# An antibody Fv against a HigB family toxin

The binder covered a largely helical face of a HigB family toxin from Duganella, part of a type II toxin-antitoxin system. This surface mixed charged and polar side chains with exposed hydrophobic ones.

Target: MRLVSLKVLKDFCSRRPDASGSVRQWAQRIDSITPGNFSELRSFFGSVDHISPFTVFNLGGNKFRLIATVHYASGAVFIRWMLTHAEYDKWTRRYLQGKIKK

Starting design: VH: EVQLVQSGAEVKKPGASVKVSCKASGYTFTSSLMYWVRQAPGQGLEWIGEIYPILGLDNFNEKFKSRATLTVDTSTSTAYLELSSLRSEDTAVYYCARKGPFGYWGQGTLVTVSS VL: DIQMTQSPSSLSASVGDRVTITCKASQNVLRFLAWFQQKPGKAPKGLIYSASYLASGVPSRFSGSGSGTDFTLTISSLQPEDFATYYCQQNYNNHITFGQGTKVEIK

In silico complex, binder last:
């Protein structure tokens, strides 16, 4: 699938260099697949969640969360956030409060 | 159309270094992983390493890690493999390849290492 | 490293034959397996990615199946232009490895 907004990942790796290996692995896996739906996407990733309209990937053995909108028809992945586990906890609370722009 | 165009054939002596270039066109160079593979005469394919251009992240086959360097020049959309301390067993065709569902490869660069 | 073992190492078949090539991984690679075709003097060409997805422009007589450790490339009706060497490749653990290749010769 085509990756959009890779700058989000580049910026995160600058502040968290320990994420670099996990980010590279994720990016190459996404780049190499063309899933038609979420169920098929899950067959390539051991831990991935759907929190409408977002898809949430676990990276680095649950150290990090990558949040994207996946457009299956066009084959594009729009990277929205790259977060530590603690930042994701805050993001989840804001999501439940309706404070996340969709 | 995606194209990967590699530099021309090289003849080197043992102990020298070689730098092979791979110029990409027809896609966003920084959006895909680039990897390098070699094929000795009559042999199979051997992965050397890879680089993700926008992230600057590389990874190597341990066999080559001490002798191989991968770099990119984003202004010219060109990737480079440098292999040092050459030996006769490094004689091979060296390929660059774009990671992705279509598996695009360069035309190959023959490197011959002989006395 | 994940070792990839292909079978057979070579085969001869007639035009129209069904050909199967297997690839075994030394550990689970999920579906991160691709198949490549290489003709003499040419760079490899992608055929199958993600174990079973046909690459663009590849004839429908090529198909891939399997997951985990056991994978198969099938050519349903061999054509003269299919004379080539076929390689499987895994990229599960960021250390790309290839099978040793299977040479297909047309009788």
């Amino acid at each position: 699938m085509r990756l959009v907004s890779l700058k989000v990942l580049k910026d995160f790796c600058s502040r968290r260099p320990d994420a670099s290996g996990s980010v590279r692995q994720w990016a190459q896996r996404i780049d190499s697949i063309t899933p038609g739906n979420f169920s098929e996407l899950r067959s390539f990733f051991g831990s991935v969640d759907h929190i409408s309209p977002f898809t949430v990937f676990n990276l680095g053995g649950n150290k990090f969360r990558l949040i994207a909108t996946v457009h299956y028809a066009s084959g594009a992945v729009f990277i929205r956030w790259m977060l530590t586990h603690a930042e994701y906890d805050k993001w989840t609370r804001r999501y439940l409060q309706g404070k996340i722009k969709k | 159309e995606v194209q990967l165009v590699q530099s021309g054939a090289e003849v080197k002596k043992p102990g020298a270094s070689v730098k092979v270039s791979c110029k990409a066109s027809g896609y966003t160079f920084t959006s895909s992983l680039m990897y390098w593979v070699r094929q000795a005469p009559g042999q199979g394919l051997e992965w050397i390493g890879e680089i993700y251009p926008i992230l600057g992240l590389d990874n190597f086959n341990e066999k080559f890690k001490s002798r191989a360097t991968l770099t990119v020049d984003t202004s010219t959309s060109t990737a480079y493999l440098e292999l040092s301390s050459l030996r006769s067993e490094d004689t091979a065709v060296y390929y660059c390849a774009r990671k992705g569902p279509f598996g695009y490869w360069g035309q190959g660069t023959l490197v011959t290492v002989s006395s | 490293d994940i070792q990839m073992t292909q079978s057979p190492s070579s085969l001869s078949a007639s035009v129209g034959d069904r050909v199967t090539i297997t690839c075994k991984a030394s550990q689970n690679v999920l579906r991160f397996l691709a198949w490549f075709q290489q003709k003499p003097g040419k760079a490899p060409k992608g055929l199958i990615y993600s174990a079973s997805y046909l690459a663009s422009g590849v004839p429908s007589r090529f198909s891939g199946s399997g997951s985990g450790t056991d994978f198969t490339l099938t050519i349903s009706s061999l054509q003269p232009e299919d004379f080539a060497t076929y390689y499987c490749q895994q990229n599960y653990n960021n250390h790309i490895t290839f099978g040793q290749g299977t040479k297909v010769e047309i009788k």

All structures and outcomes here were computed, and no affinity was measured. Numbering runs sequentially along each chain, and residues without a heavy-chain or light-chain label belong to the target. Each mutant was built on and compared with the reference, the best design so far.

## The central helix and its flanks

Mutant 1 combined heavy-chain Thr30 to Val and Ser32 to Gln with light-chain Phe32 to Asp. The first two positions had grazed Leu6 and Asp31, while the phenylalanine had rested against Arg29 and Phe44. Predicted binding declined sharply. No reliable pose emerged, but placing a carboxylate against Phe44 was a plausible cost.

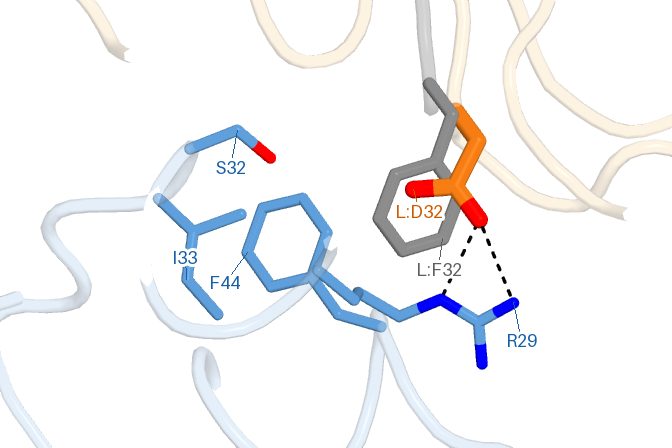
Light-chain Phe32 to Asp near Arg29 and Phe44, with the old side chain gray, the new one orange and target residues blue. Here and below, any dashes link polar atoms that lie close in one sampled model; the discussion ignores those that don't recur across predictions.

Mutant 2 carried heavy-chain Leu33 to Phe and Gly100 to Ser, plus light-chain Ser50 to Gly. The leucine had touched Gln28, the glycine had skirted Asp31 and Ser32, and the serine had contacted Phe44 and the Ser32 backbone. This variant was predicted to bind about as well as the reference. The new ring also reached Arg24 and Ala27, perhaps offsetting the lost serine hydrogen bond.

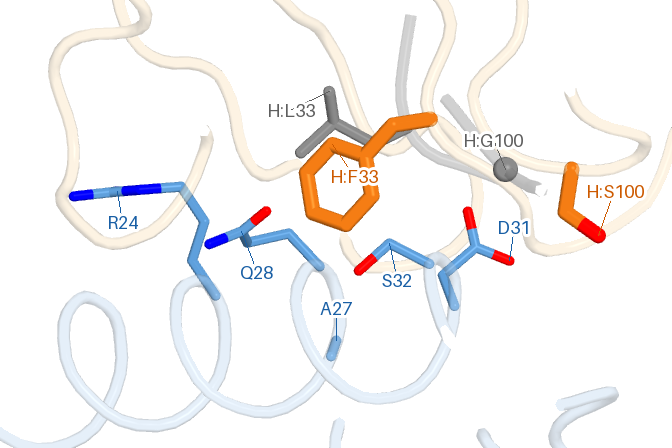
Heavy-chain Leu33 to Phe and Gly100 to Ser beside Arg24, Gln28 and Asp31.

Mutant 3 changed heavy-chain Leu33 to Lys and Leu55 to Tyr, and light-chain Asn94 to Arg. These had contacted, respectively, Gln28; Leu9 and Lys10; and Arg24, Gln25 and Gln28. It showed much poorer predicted binding. The pose was uncertain, though added positive charge near Arg24 may have been repulsive.

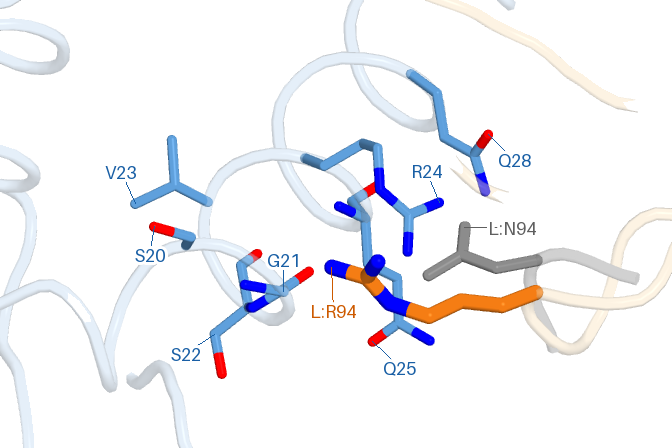
Light-chain Asn94 to Arg, laid onto the reference pose near Arg24, Gln25 and Gln28.

Mutant 4 paired heavy-chain Leu33 to Phe, at Gln28, with light-chain Leu30 to Arg, at the fringe of Phe44, and Asn94 to Asp, beside Arg24, Gln25 and Gln28. Predicted binding improved greatly, and this became the reference. The phenylalanine spread along the helix, the arginine hydrogen-bonded to the backbone of Arg42 and Phe44, and the aspartate formed a salt bridge with Arg24. Any of these could have contributed.

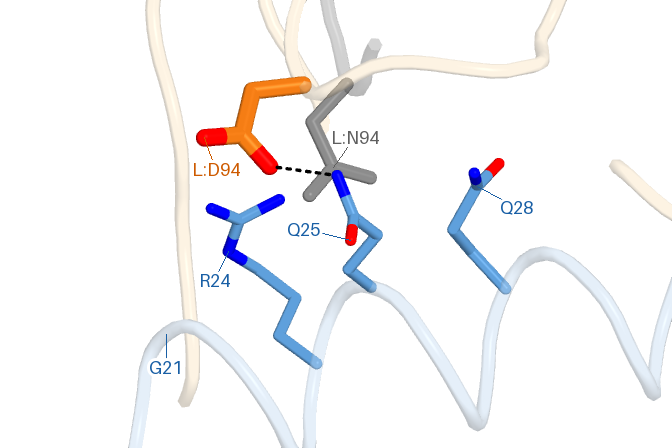
Light-chain Asn94 to Asp beside Arg24 and Gln25.

Mutant 5 introduced heavy-chain Phe33 to Val and Tyr52 to Ile, with light-chain Ser50 to Asn. The phenylalanine had spanned Arg24 to Asp31, the tyrosine had touched Leu6 and Ala27, and the serine had met Phe44. It was expected to bind about as avidly as the reference. The valine covered less helix and the isoleucine shifted to Arg24, but the asparagine's hydrogen bonds to Ser32 and Thr34 may have compensated.

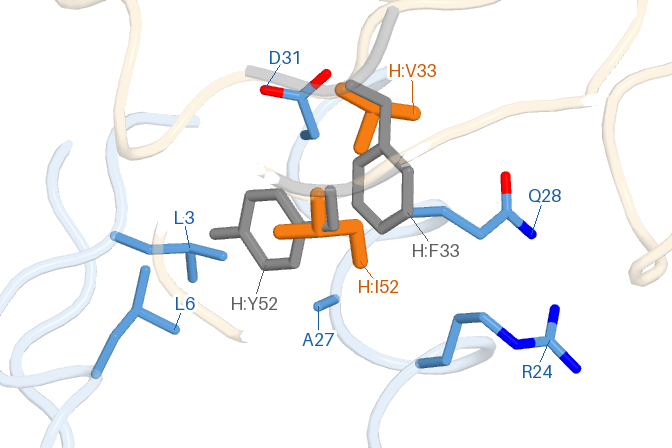
Heavy-chain Phe33 to Val and Tyr52 to Ile near Leu6, Arg24 and Gln28.

Mutant 6 changed light-chain Asn91 to His and Asp94 to Tyr. The asparagine had hydrogen-bonded to Gln28 and Ser32, and the aspartate had engaged Arg24 and Gln25. It showed poorer predicted binding. Both rings made contact, histidine with Ser32 and tyrosine with Gly21 and Gln25, but apparently could not replace the lost polar bonds.

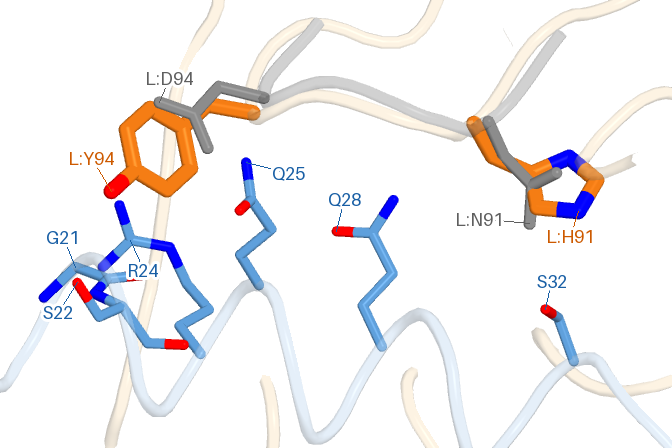
Light-chain Asn91 to His and Asp94 to Tyr near Arg24, Gln25, Gln28 and Ser32.

Mutant 7 combined heavy-chain Glu50 to Asp and Pro101 to Glu with light-chain Phe32 to Gly. The glutamate had paired with Arg24, the proline had lain on Ser32 and Thr34, and the phenylalanine on Arg29, Ile33 and Phe44. Modelled binding declined. The aspartate kept the salt bridge, but light-chain Asp94 lost its own, and the other two positions lost most of their packing, a likely cost.

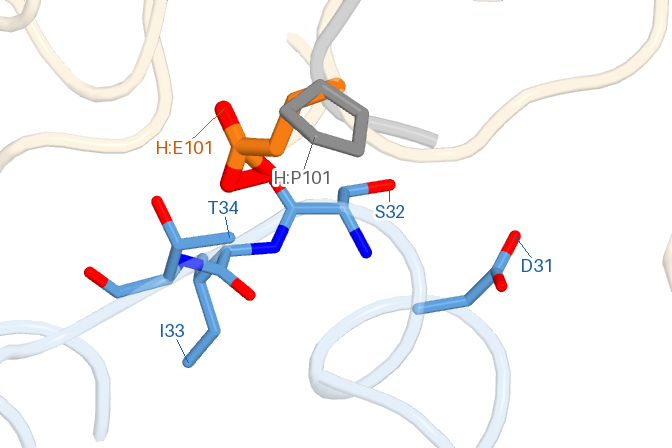
Heavy-chain Pro101 to Glu beside Asp31, Ser32 and Thr34.

## The Phe44 patch and the Leu6 edge

Mutant 8 carried heavy-chain Thr30 to Glu, at a position without steady contact, and light-chain Arg31 to Leu, replacing a residue that touched Phe44 and hydrogen-bonded to Ser43. It was predicted to bind more avidly and became the reference. The glutamate made no steady contact, while the leucine settled against Ser43 and Phe44, suggesting that nonpolar contact suited this spot.

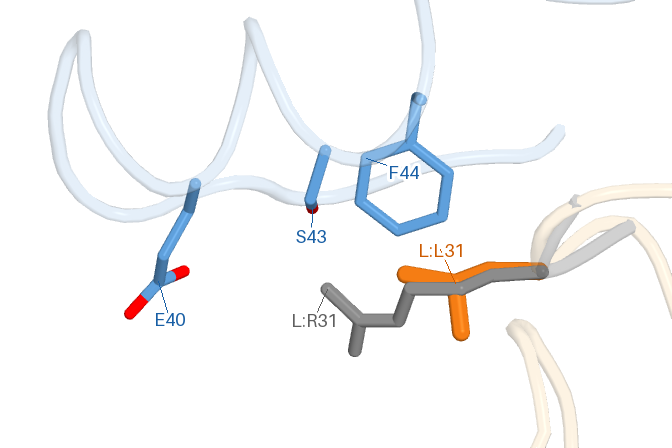
Light-chain Arg31 to Leu beside Ser43 and Phe44.

Mutant 9 changed heavy-chain Ser31 to Thr, where the serine had brushed Leu6, and light-chain Tyr53 to Lys, where the tyrosine had hydrogen-bonded to Glu40. It showed better predicted binding and was carried forward. The threonine leaned on Leu6, while the lysine formed a salt bridge with Glu40 and hydrogen bonds to Thr34. Charge complementarity probably helped.

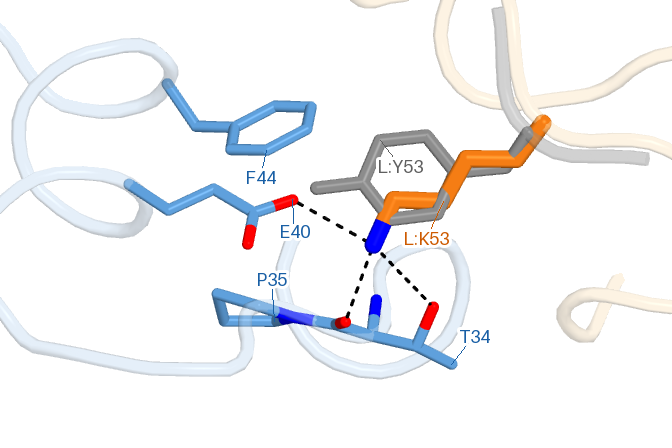
Light-chain Tyr53 to Lys beside Thr34 and Glu40.

Mutant 10 introduced heavy-chain Ile54 to Ala and Lys99 to Asn, with light-chain Asn93 to Gly. The isoleucine had touched Leu6, the lysine had touched Ser32, and the asparagine had skimmed Gln25, Gln28 and Arg29. Predicted binding improved, making this the reference. The new residues made little contact, although heavy-chain Phe33 and Glu50 gained hydrogen bonds to Asp31 and Gln28. The contacts did not clearly explain the gain.

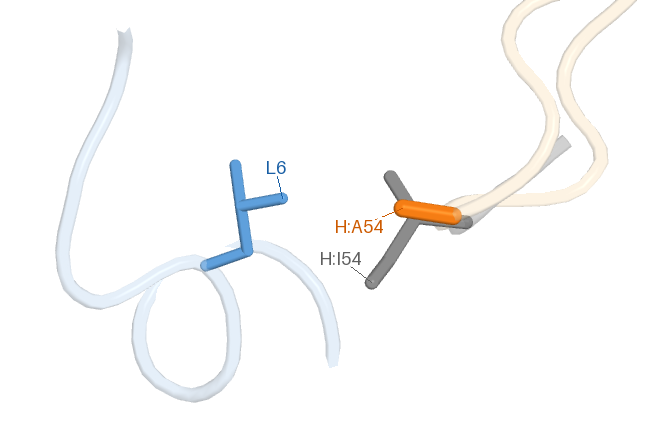
Heavy-chain Ile54 to Ala beside Leu6.

Mutant 11 paired heavy-chain Thr31 to Val with light-chain Phe32 to Ser. The threonine had by then only grazed Leu6 and Asp31, whereas the phenylalanine had nestled among Arg29, Ile33, Phe44 and Phe45. It was predicted to bind less avidly. The valine reached Leu6, but the serine hardly met the patch, and light-chain Arg30 lost its backbone bonds. The ring may have both filled the patch and steadied its loop.

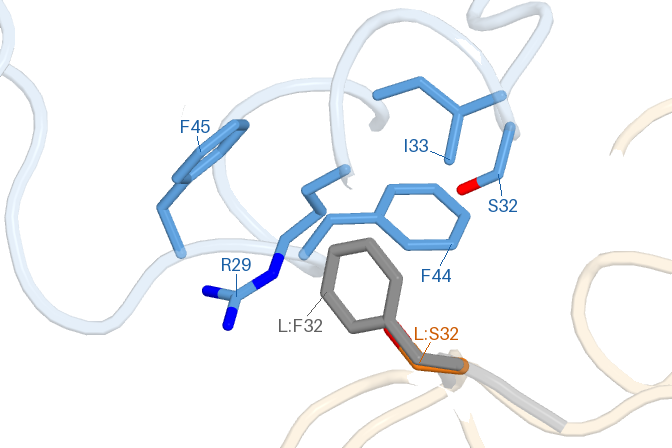
Light-chain Phe32 to Ser near Arg29, Ile33, Phe44 and Phe45.

Mutant 12 changed heavy-chain Asn59 to Ser, at Arg24, and light-chain Leu31 to Ser and Tyr92 to Leu, at Ser43 and Phe44 and at Arg29, respectively. It showed poorer predicted binding. Most contacts survived, but light-chain Ser31 no longer reached Ser43, and heavy-chain Glu50 lost its bond to Gln28. Smaller side chains perhaps covered the surface less well.

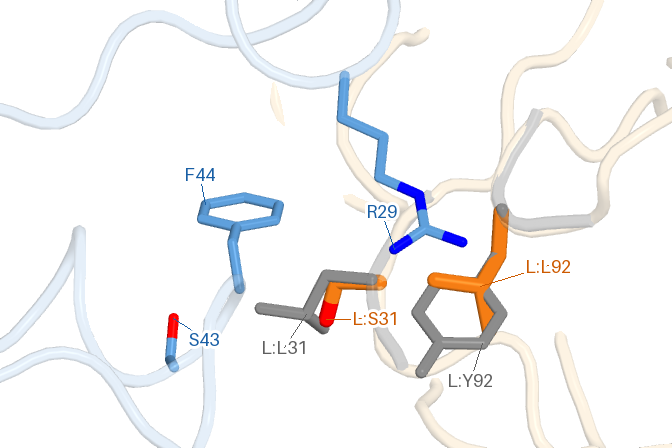
Light-chain Tyr92 to Leu and Leu31 to Ser near Arg29, Ser43 and Phe44.

## Arg24 and the surface around Thr34

Mutant 13 combined heavy-chain Tyr52 to Leu, at Leu6, with light-chain Asp94 to Asn, at the Arg24 salt bridge. Predicted binding held steady. The leucine made only slight contact, while the asparagine hydrogen-bonded to Arg24, suggesting that a neutral polar partner could suffice there.

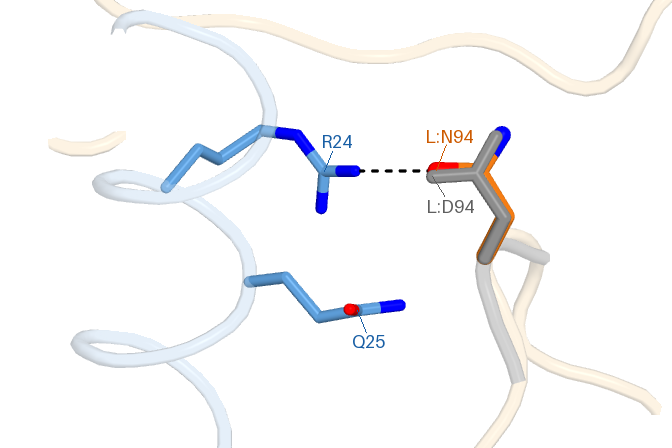
Light-chain Asp94 to Asn beside Arg24 and Gln25.

Mutant 14 carried heavy-chain Ala54 to Met with light-chain Arg30 to Tyr and Ser50 to Gly. The alanine had brushed Leu6 and Lys10, the arginine had bonded to the backbone from Arg42 to Phe44, and the serine had touched Phe44. It was predicted to bind less avidly. The methionine reached Leu6, but the tyrosine made no steady contact. Since the same glycine had appeared in mutant 2 without net harm, losing the arginine was the likelier cause.

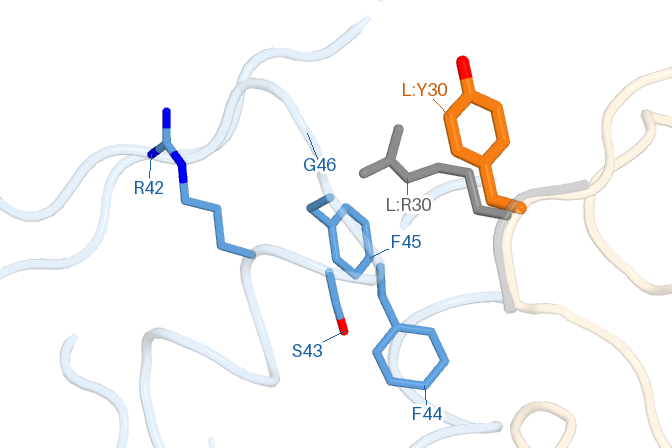
Light-chain Arg30 to Tyr near Arg42, Ser43 and Phe44.

Mutant 15 changed light-chain Ser50 to Trp, at Phe44, and Tyr92 to Ile, at Arg29. It showed much poorer predicted binding. The tryptophan touched Ser32, Ile33, Thr34 and Phe44, but the isoleucine kept only a backbone bond to Arg29. Light-chain Arg30 lost backbone bonds and sat near the like-charged Arg29, so the bulky ring may have displaced the light chain.

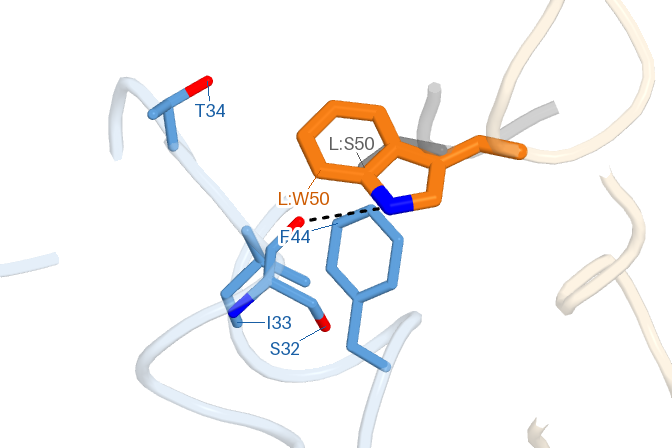
Light-chain Ser50 to Trp against Ser32, Ile33, Thr34 and Phe44.

Mutant 16 introduced heavy-chain Ser32 to Ala, at the edge of Asp31, and Pro101 to Val, over Ser32 and Thr34. Modelled binding was essentially unchanged. The alanine still grazed Asp31 and the valine still met Thr34, so another compact nonpolar residue apparently served.

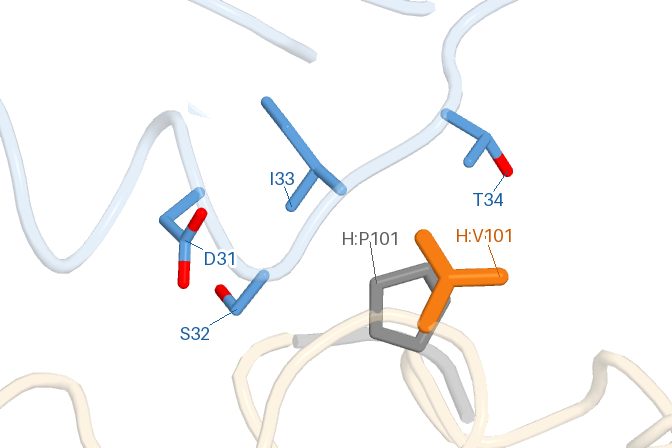
Heavy-chain Pro101 to Val beside Ser32 and Thr34.

Mutant 17 changed heavy-chain Glu50 to Arg and Pro101 to Ser. The glutamate had engaged Arg24 and Gln28, and the proline had covered Ser32 and Thr34. It was predicted to bind less avidly. The arginine kept a bond to Gln28 but brought positive charge beside Arg24, while the serine lost Thr34. Both probably hurt.

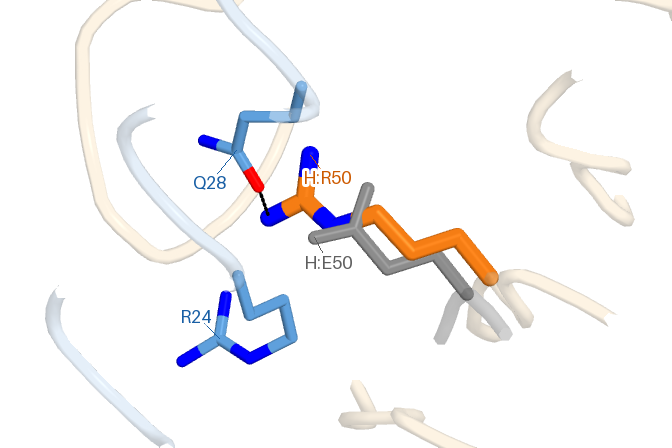
Heavy-chain Glu50 to Arg beside Arg24 and Gln28.

## What the target surface favored

The best design was mutant 10, which also carried the mutations of mutants 4, 8 and 9. It had a confidently modelled interface and was predicted to bind far better than the start.

Final design: VH: EVQLVQSGAEVKKPGASVKVSCKASGYTFETSFMYWVRQAPGQGLEWIGEIYPALGLDNFNEKFKSRATLTVDTSTSTAYLELSSLRSEDTAVYYCARNGPFGYWGQGTLVTVSS VL: DIQMTQSPSSLSASVGDRVTITCKASQNVRLFLAWFQQKPGKAPKGLIYSASKLASGVPSRFSGSGSGTDFTLTISSLQPEDFATYYCQQNYGDHITFGQGTKVEIK

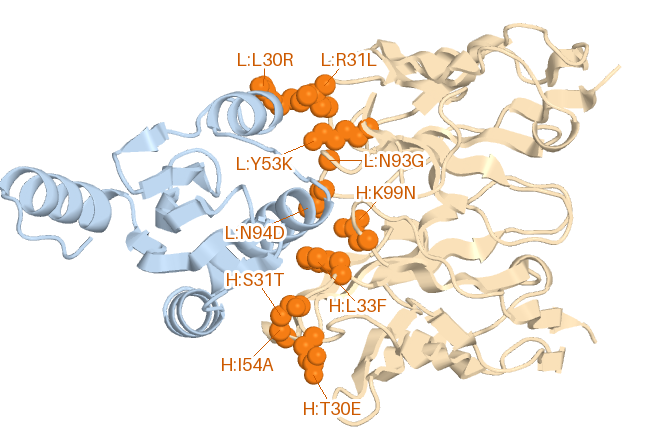
The final complex, with the target pale blue, the binder pale orange and side chains differing from the start as orange spheres.

Because mutations always came in groups, the preferences at individual positions remained inferences. Around Phe44, the predictions favored an aromatic ring at light-chain 32, leucine at light-chain 31, and an arginine at light-chain 30 to bond with the target backbone. Nearby, they favored light-chain Tyr92 against Arg29, light-chain Lys53 opposite Glu40, and a compact nonpolar residue at heavy-chain 101 over Thr34.

Along the central helix, they favored glutamate at heavy-chain 50 and aspartate or asparagine at light-chain 94 facing Arg24, with a hydrophobic residue at heavy-chain 33 and hydrogen bonding from light-chain Asn91 at Gln28. The Leu6 edge seemed more permissive. The predictions argued against positive charge near Arg24, a small or charged residue at light-chain 32, a polar one at heavy-chain 101, and a bulky ring at light-chain 50.